The binder covers a largely helical surface near the N-terminal end of the target sequence, which comes from a Clostridioides difficile tetratricopeptide repeat protein. Leucine, isoleucine and tyrosine side chains form a mostly nonpolar strip there, with acidic residues toward both ends.

Target sequence: MEIDDKNPLAYYTQSYIYIELQRYDEALKSIDKYLEYLDKNNEAYKIDASDAYNLRGVIFMSKSEFNKARESYNKALELNPDNEYAKTNLNDIKGL

Starting binder, 63 residues: SLSNKQIVVMILQGMLEIVREMRRQSDGDDDEEIIEEILEEMLPIVLGIIEEMQREEEAAAAQ

Folding the sequences together gives this model.
Amino acid sequence: MEIDDKNPLAYYTQSYIYIELQRYDEALKSIDKYLEYLDKNNEAYKIDASDAYNLRGVIFMSKSEFNKARESYNKALELNPDNEYAKTNLNDIKGL
Amino acid sequence: SLSNKQIVVMILQGMLEIVREMRRQSDGDDDEEIIEEILEEMLPIVLGIIEEMQREEEAAAAQ
Repeated sequence: MEIDDKNPLAYYTQSYIYIELQRYDEALKSIDKYLEYLDKNNEAYKIDASDAYNLRGVIFMSKSEFNKARESYNKALELNPDNEYAKTNLNDIKGL
Repeated sequence: SLSNKQIVVMILQGMLEIVREMRRQSDGDDDEEIIEEILEEMLPIVLGIIEEMQREEEAAAAQ
């Protein structure tokens, strides 16, 4: 493991890079590590976790796993109803 | 003001846009190998920035 477990931003960074490399399973593991290490007592938790679930949905969409993408986008909106990316993404996959 | 996450994401997106432009201008598979190597090298660079941001935050909290 090259990532410092104490700083979740490292996992968030890794997920973006793996998405660009089209290494989607590795991107999912990275974003799930980010979610695991987020501080739930931090005032930014809901926003940061919502953004992570939105990115998780984008990864599943790239893999054509549409039910899992919907679940991820819905979780993002549960955490932060104002997440405009998640709203747009959820709308874009209606009927798939 | 921007959070540390927002700053990191902005840096990543700027670097990734440069890579995407390189791909648009690319003539062949040799360029893709170079691009993938660049992407893999981005990780330690951005991690170094994150570590420095964390050290500065900890130093400020100690005052």

All structures and outcomes here reflect a computed prediction of the interface, with nothing measured at the bench.

The binder's first helix lays Val9, Leu12 and Leu16 along the strip, flanked by salt bridges from Lys5, Arg20 and Arg23. Its second helix adds Leu39, Leu43, Val46, Leu47 and Ile50. Each candidate is made from the baseline, the best design so far, and compared with it.

L12N with M42F is likely, relative to the starting baseline, to be very detrimental to binding. Binder Leu12 originally nestles among target Thr13, Tyr16 and Ile17, while Met42 only grazes that isoleucine. The candidate cannot be placed reliably on the target. Burying a polar amide in place of leucine may be costly, though the phenylalanine could also contribute.

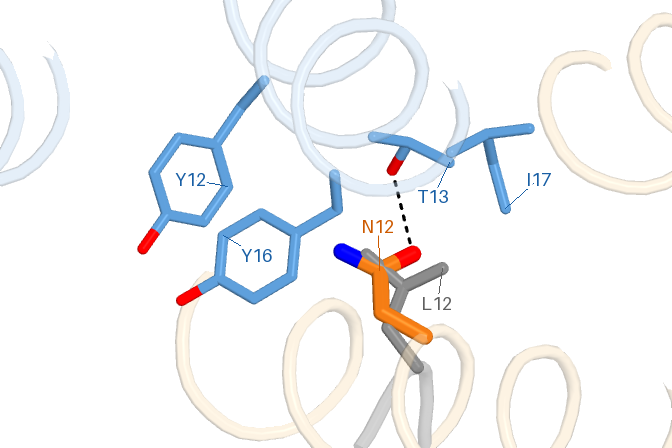
L12N is shown with the old side chain in gray, the new in orange, and target Tyr12, Thr13, Tyr16 and Ile17 in blue. Here and below, any dashes link polar atoms that lie close in one sampled model; the text counts only contacts that most of the models share.

The N4W, R23K candidate shows sharply reduced predicted binding. In the baseline, binder Asn4 brushes target Leu9 and binder Arg23 pairs with target Glu20. Lysine keeps the charge but has less reach, and tryptophan adds considerable bulk. With no dependable model of the complex, the cause stays open.

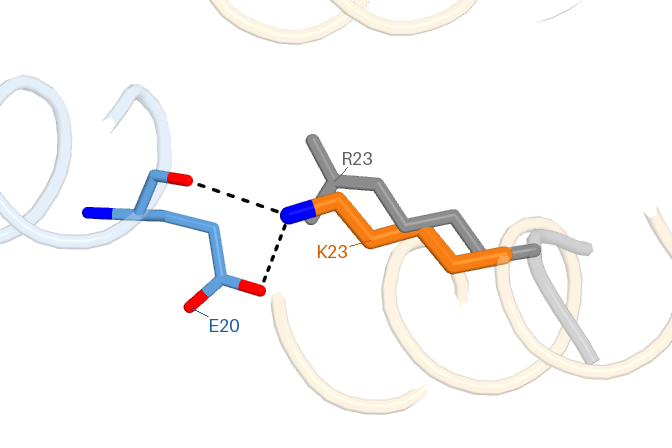
Binder mutation R23K is shown beside target Glu20.

Against the baseline, E36Y with E40W likely loses heavily on binding. Binder Glu36 had rested on target Leu21, and Glu40 had formed a salt bridge with target Arg23. Two large rings remove that charge pairing and may crowd this edge of the site; no convincing bound arrangement emerges.

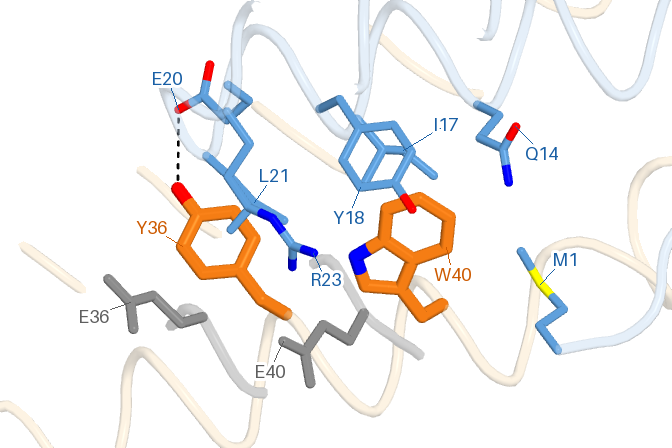
E40W and E36Y appear with target residues including Ile17, Leu21 and Arg23.

G28S with V46M is likely beneficial for binding relative to the baseline. Binder residue 28 lies in a loop and makes no lasting target contact in either form. On the second helix, Met46 meets target Thr13 just as valine did. The longer, flexible side chain may fit more closely, but the contacts do not explain the gain. Both mutations enter the baseline.

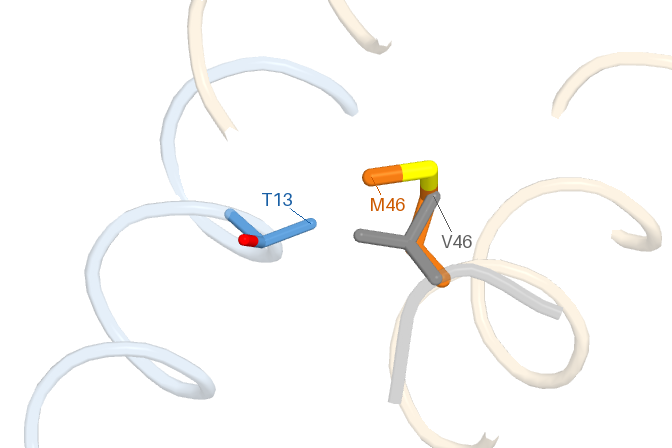
V46M is shown next to target Thr13.

The N4L, L39H candidate shows much weaker predicted binding. Binder Asn4 is peripheral, whereas Leu39 lies against target Glu20 and Leu21. A polar imidazole may substitute poorly for leucine there, although the candidate's placement is uncertain and neither mutation is tested alone.

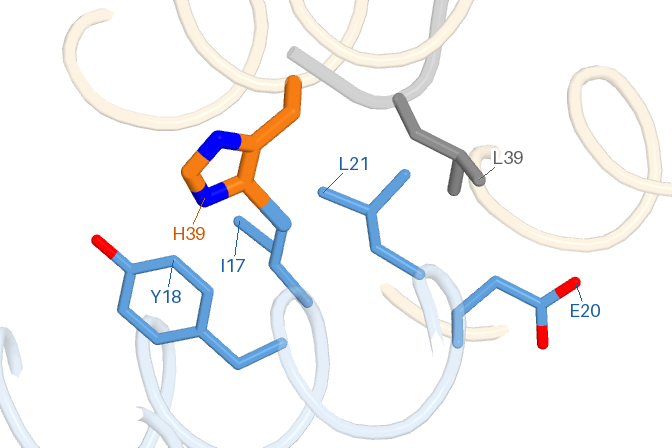
L39H is drawn with target Ile17, Tyr18, Glu20 and Leu21.

Against the baseline, V9D with E40Y likely wins on binding. Binder Asp9 keeps valine's contact with target Tyr12 and adds a hydrogen bond to it. Binder Tyr40 trades the salt bridge to target Arg23 for a hydrogen bond and also leans on target Leu21. Either pairing of packing with a polar bond could help. Elsewhere, binder Leu12 exchanges target Ile17 for Tyr12, and binder Gln13 and Pro44 reach target Tyr16 and Met1, respectively. Both mutations are carried forward.

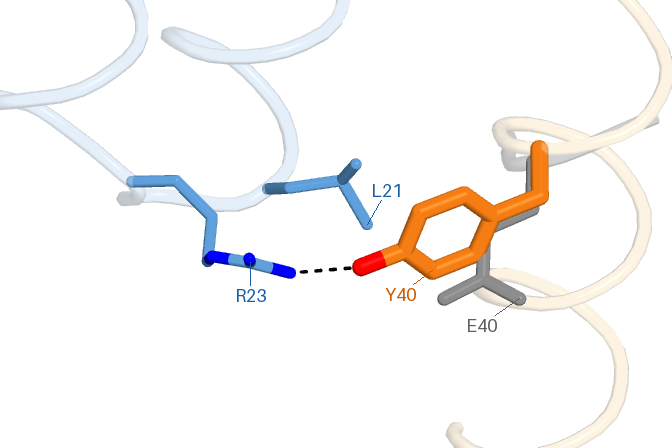
E40Y is shown with target Leu21 and Arg23.

L39M with Q54I is likely detrimental to binding relative to this new baseline. Binder Met39 retains leucine's contacts with target Glu20 and Leu21, and Ile54 sits more fully against target Asn7 than glutamine did. However, binder Leu12 loses target Tyr12 and binder Gln13 loses target Tyr16, suggesting a cost borne by the first helix.

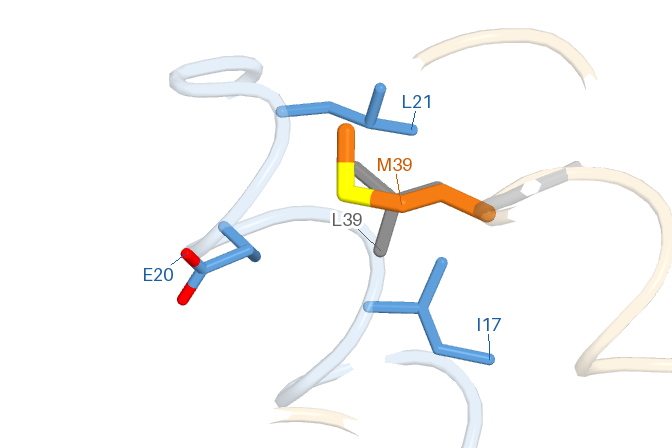
L39M appears beside target Ile17, Glu20 and Leu21.

The R23V, L39S candidate shows greatly reduced predicted binding. Binder Arg23 had held target Glu20 through both a salt bridge and a backbone hydrogen bond, with binder Leu39 covering target Glu20 and Leu21. The short replacements probably cannot supply these interactions, and the complex is not modelled with confidence.

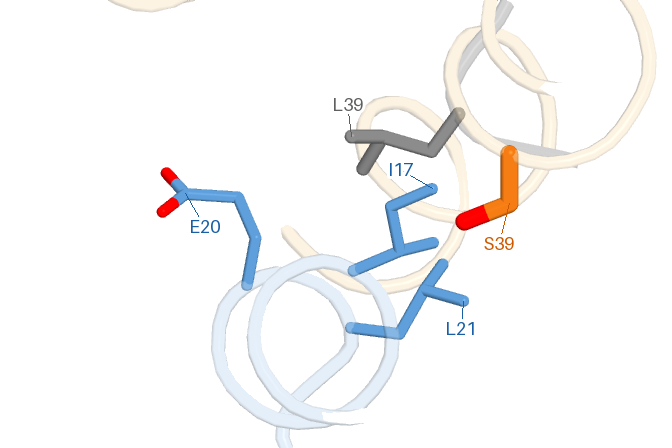
L39S is overlaid on the earlier design's pose, with target Ile17, Glu20 and Leu21.

Against the baseline, R20I with Y40R likely loses by a wide margin. Isoleucine removes the salt bridge from binder Arg20 to target Glu20, while binder Arg40 would bring positive charge to where tyrosine bonded with target Arg23. Lost attraction and added repulsion are both plausible, but there is no trustworthy structure to distinguish them.

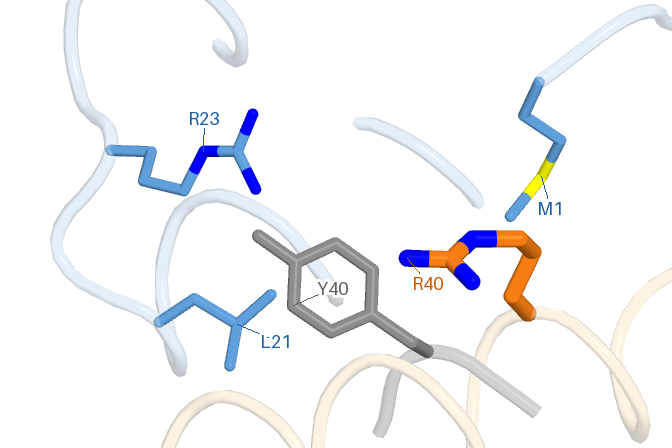
Y40R is drawn with target Met1, Leu21 and Arg23.

K5Y with Y40N is likely very detrimental to binding. Binder Lys5 had run along target Leu9 and Tyr12 and paired with target Asp48 and Asp51; tyrosine keeps only the Leu9 contact. Binder Asn40 has no stable partner, unlike the tyrosine it replaces. The binder shifts, perhaps because both ends of the interface loosen together.

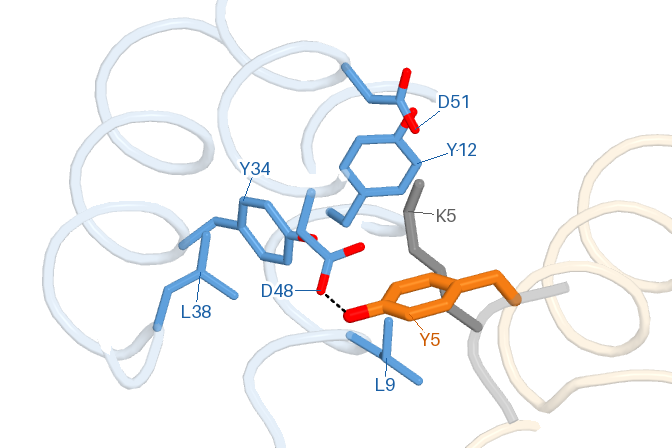
K5Y appears among target residues including Leu9, Tyr12, Asp48 and Asp51.

The Y40F, M42I candidate shows essentially unchanged predicted binding. Binder Phe40 gives up the hydrogen bond to target Arg23 but keeps target Leu21 and adds Met1. Binder Ile42 touches target Ile17 as methionine did, and binder Leu12 loses target Tyr12. The ring at position 40 may matter more than its hydroxyl, unless the two mutations offset each other. Neither is retained from this candidate.

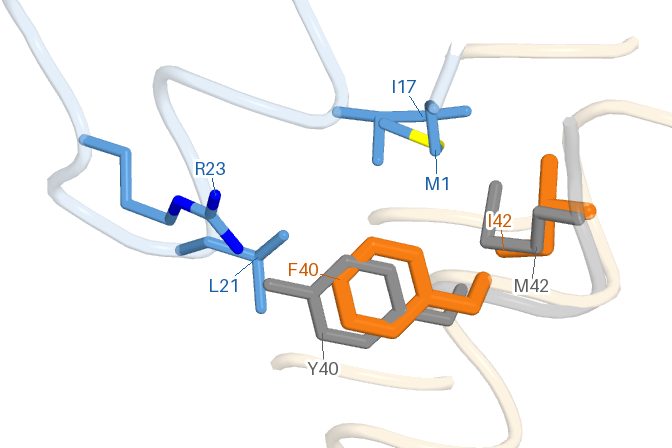
Y40F and M42I are shown with target Met1, Ile17, Leu21 and Arg23.

Against the baseline, K5F with Q13W likely loses on binding. Binder Phe5 contacts only target Leu9, forfeiting both of lysine's salt bridges, while Trp13 takes over glutamine's contact with target Tyr16. Binder Val8, Leu12 and Ile50 gain packing, and binder Leu16 and Pro44 lose some. The added nonpolar contact apparently does not make up for what is lost.

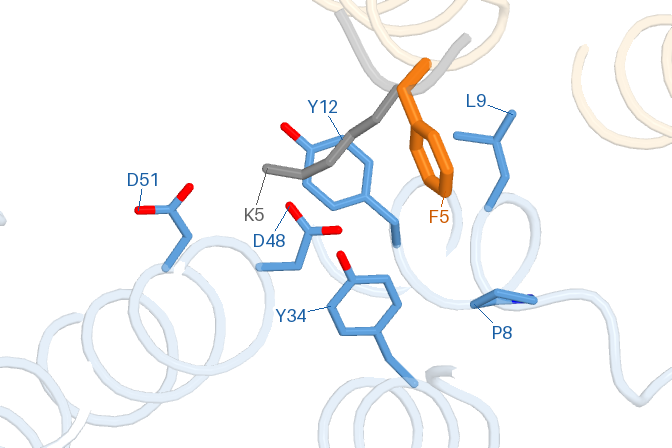
K5F is drawn with target residues including Leu9, Tyr12, Asp48 and Asp51.

L12Y with L39V is likely to harm binding severely relative to the baseline. Binder Leu12 had fitted against target Tyr12, Thr13 and Tyr16, where tyrosine may be too large. Valine at binder position 39 may be too short to cover target Glu20 and Leu21, and it favors helices less. The candidate finds no reliable position on the target.

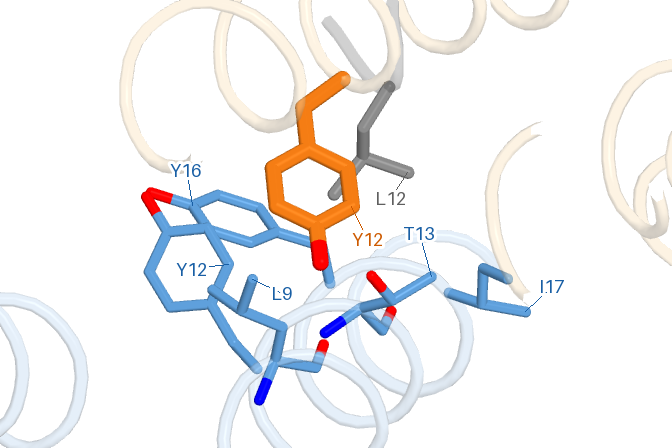
L12Y is overlaid on the earlier design's pose, near target Tyr12, Thr13, Tyr16 and Ile17.

The L16F, R23K candidate shows far poorer predicted binding. Binder Phe16 keeps target Tyr16 and Glu20 and adds Ile17, while binder Lys23 preserves the salt bridge to Glu20 but not the backbone hydrogen bond. Binder Val8 gains target Tyr12, yet Lys5 loses its bridge to target Asp48, and binder Leu12 and Gln13 each lose a tyrosine contact. The larger ring may disturb the seating of the first helix, although R23K has now featured in two large losses.

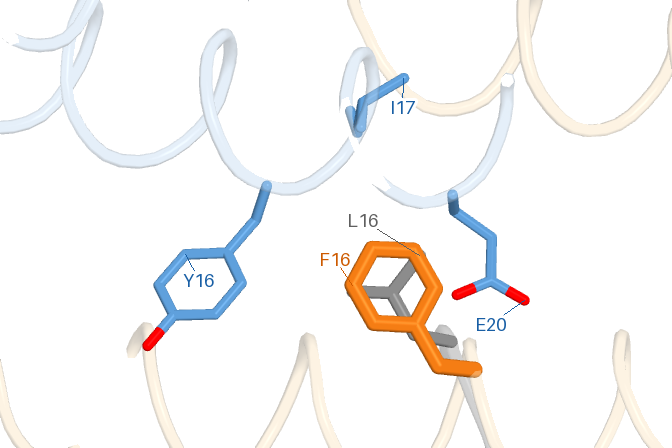
L16F is shown beside target Tyr16, Ile17 and Glu20.

Against the baseline, M42I with M53L likely wins on binding. Binder Ile42 maintains the contact with target Ile17, and residue 53 has no persistent target contact before or after. Target Met1 now meets binder Tyr40 instead of Pro44, and binder Leu43 leaves target Gln14. These small changes do not explain the gain, and since M42I earlier tied alongside Y40F, neither mutation can be credited alone. Both join the baseline.

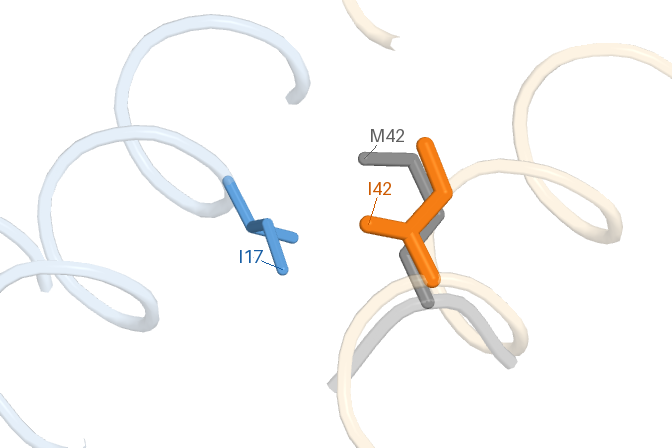
M42I appears next to target Ile17.

R20Q with M46R is likely, relative to the updated baseline, to be very detrimental to binding. Binder Gln20 offers target Glu20 only a hydrogen bond in place of a salt bridge and packing, and Arg46 abandons methionine's contact with target Thr13. The binder moves: its Ile38 reaches target Ile17, but its Lys5 loses packing and its Asp9 no longer hydrogen-bonds to target Tyr12.

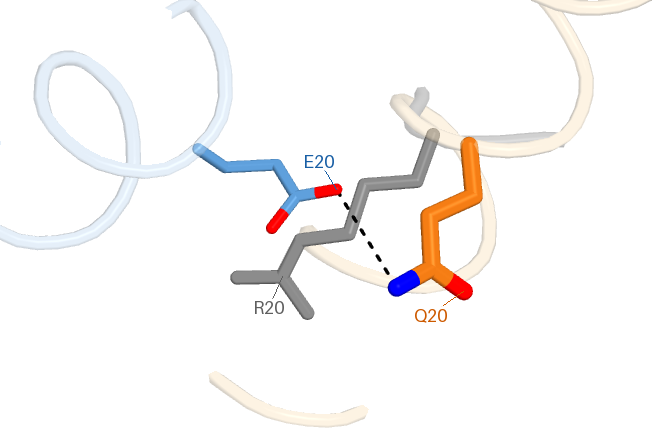
R20Q is shown with target Glu20, the old binder overlaid on the new pose.

The E36W, L39Y candidate shows strongly reduced predicted binding. Binder Glu36 and Leu39, about a helical turn apart, both adjoin target Leu21 in the baseline. Two aromatic side chains may overfill that space, though no well-defined complex is obtained to confirm it.

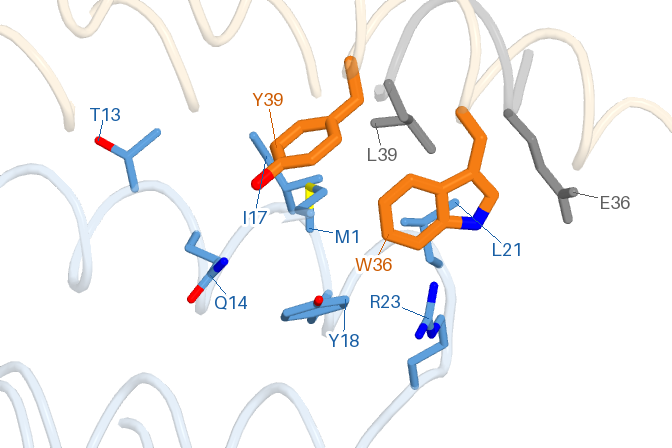
L39Y and E36W are overlaid on the earlier design's pose, with target residues including Ile17, Tyr18, Leu21 and Arg23.

The best design overall carries V9D, G28S, E40Y, M42I, V46M and M53L. It is predicted to bind far better than the start, through a confidently modelled interface.

Final sequence: SLSNKQIVDMILQGMLEIVREMRRQSDSDDDEEIIEEILYEILPIMLGIIEELQREEEAAAAQ

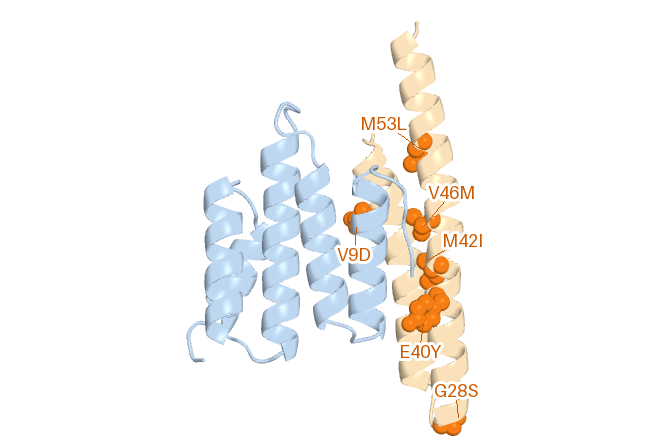
The final complex shows the target in pale blue and the binder in pale orange, with side chains that differ from the start as orange spheres.

The predictions favor a binder with an aliphatic center and positive charges facing the target's acidic groups, although paired mutations make each single-site preference an inference. On the first helix, they favor Lys5 against target Asp48 and Asp51, and arginines at 20 and 23 around target Glu20. Leucines at binder positions 12, 16 and 39 suit the strip from target Tyr12 to Leu21. Every candidate replacing Leu39 fares worse, with the methionine candidate losing least.

Around this core, the favored binder has Asp9 hydrogen-bonding to target Tyr12, tyrosine or perhaps phenylalanine at 40 against target Met1 and Leu21, Ile42 on target Ile17, and Met46 on target Thr13. The predictions disfavor removing the first helix's salt bridges, exchanging the central leucines for polar, smaller or aromatic residues, placing large rings at binder position 36, and introducing arginine at 40 or 46.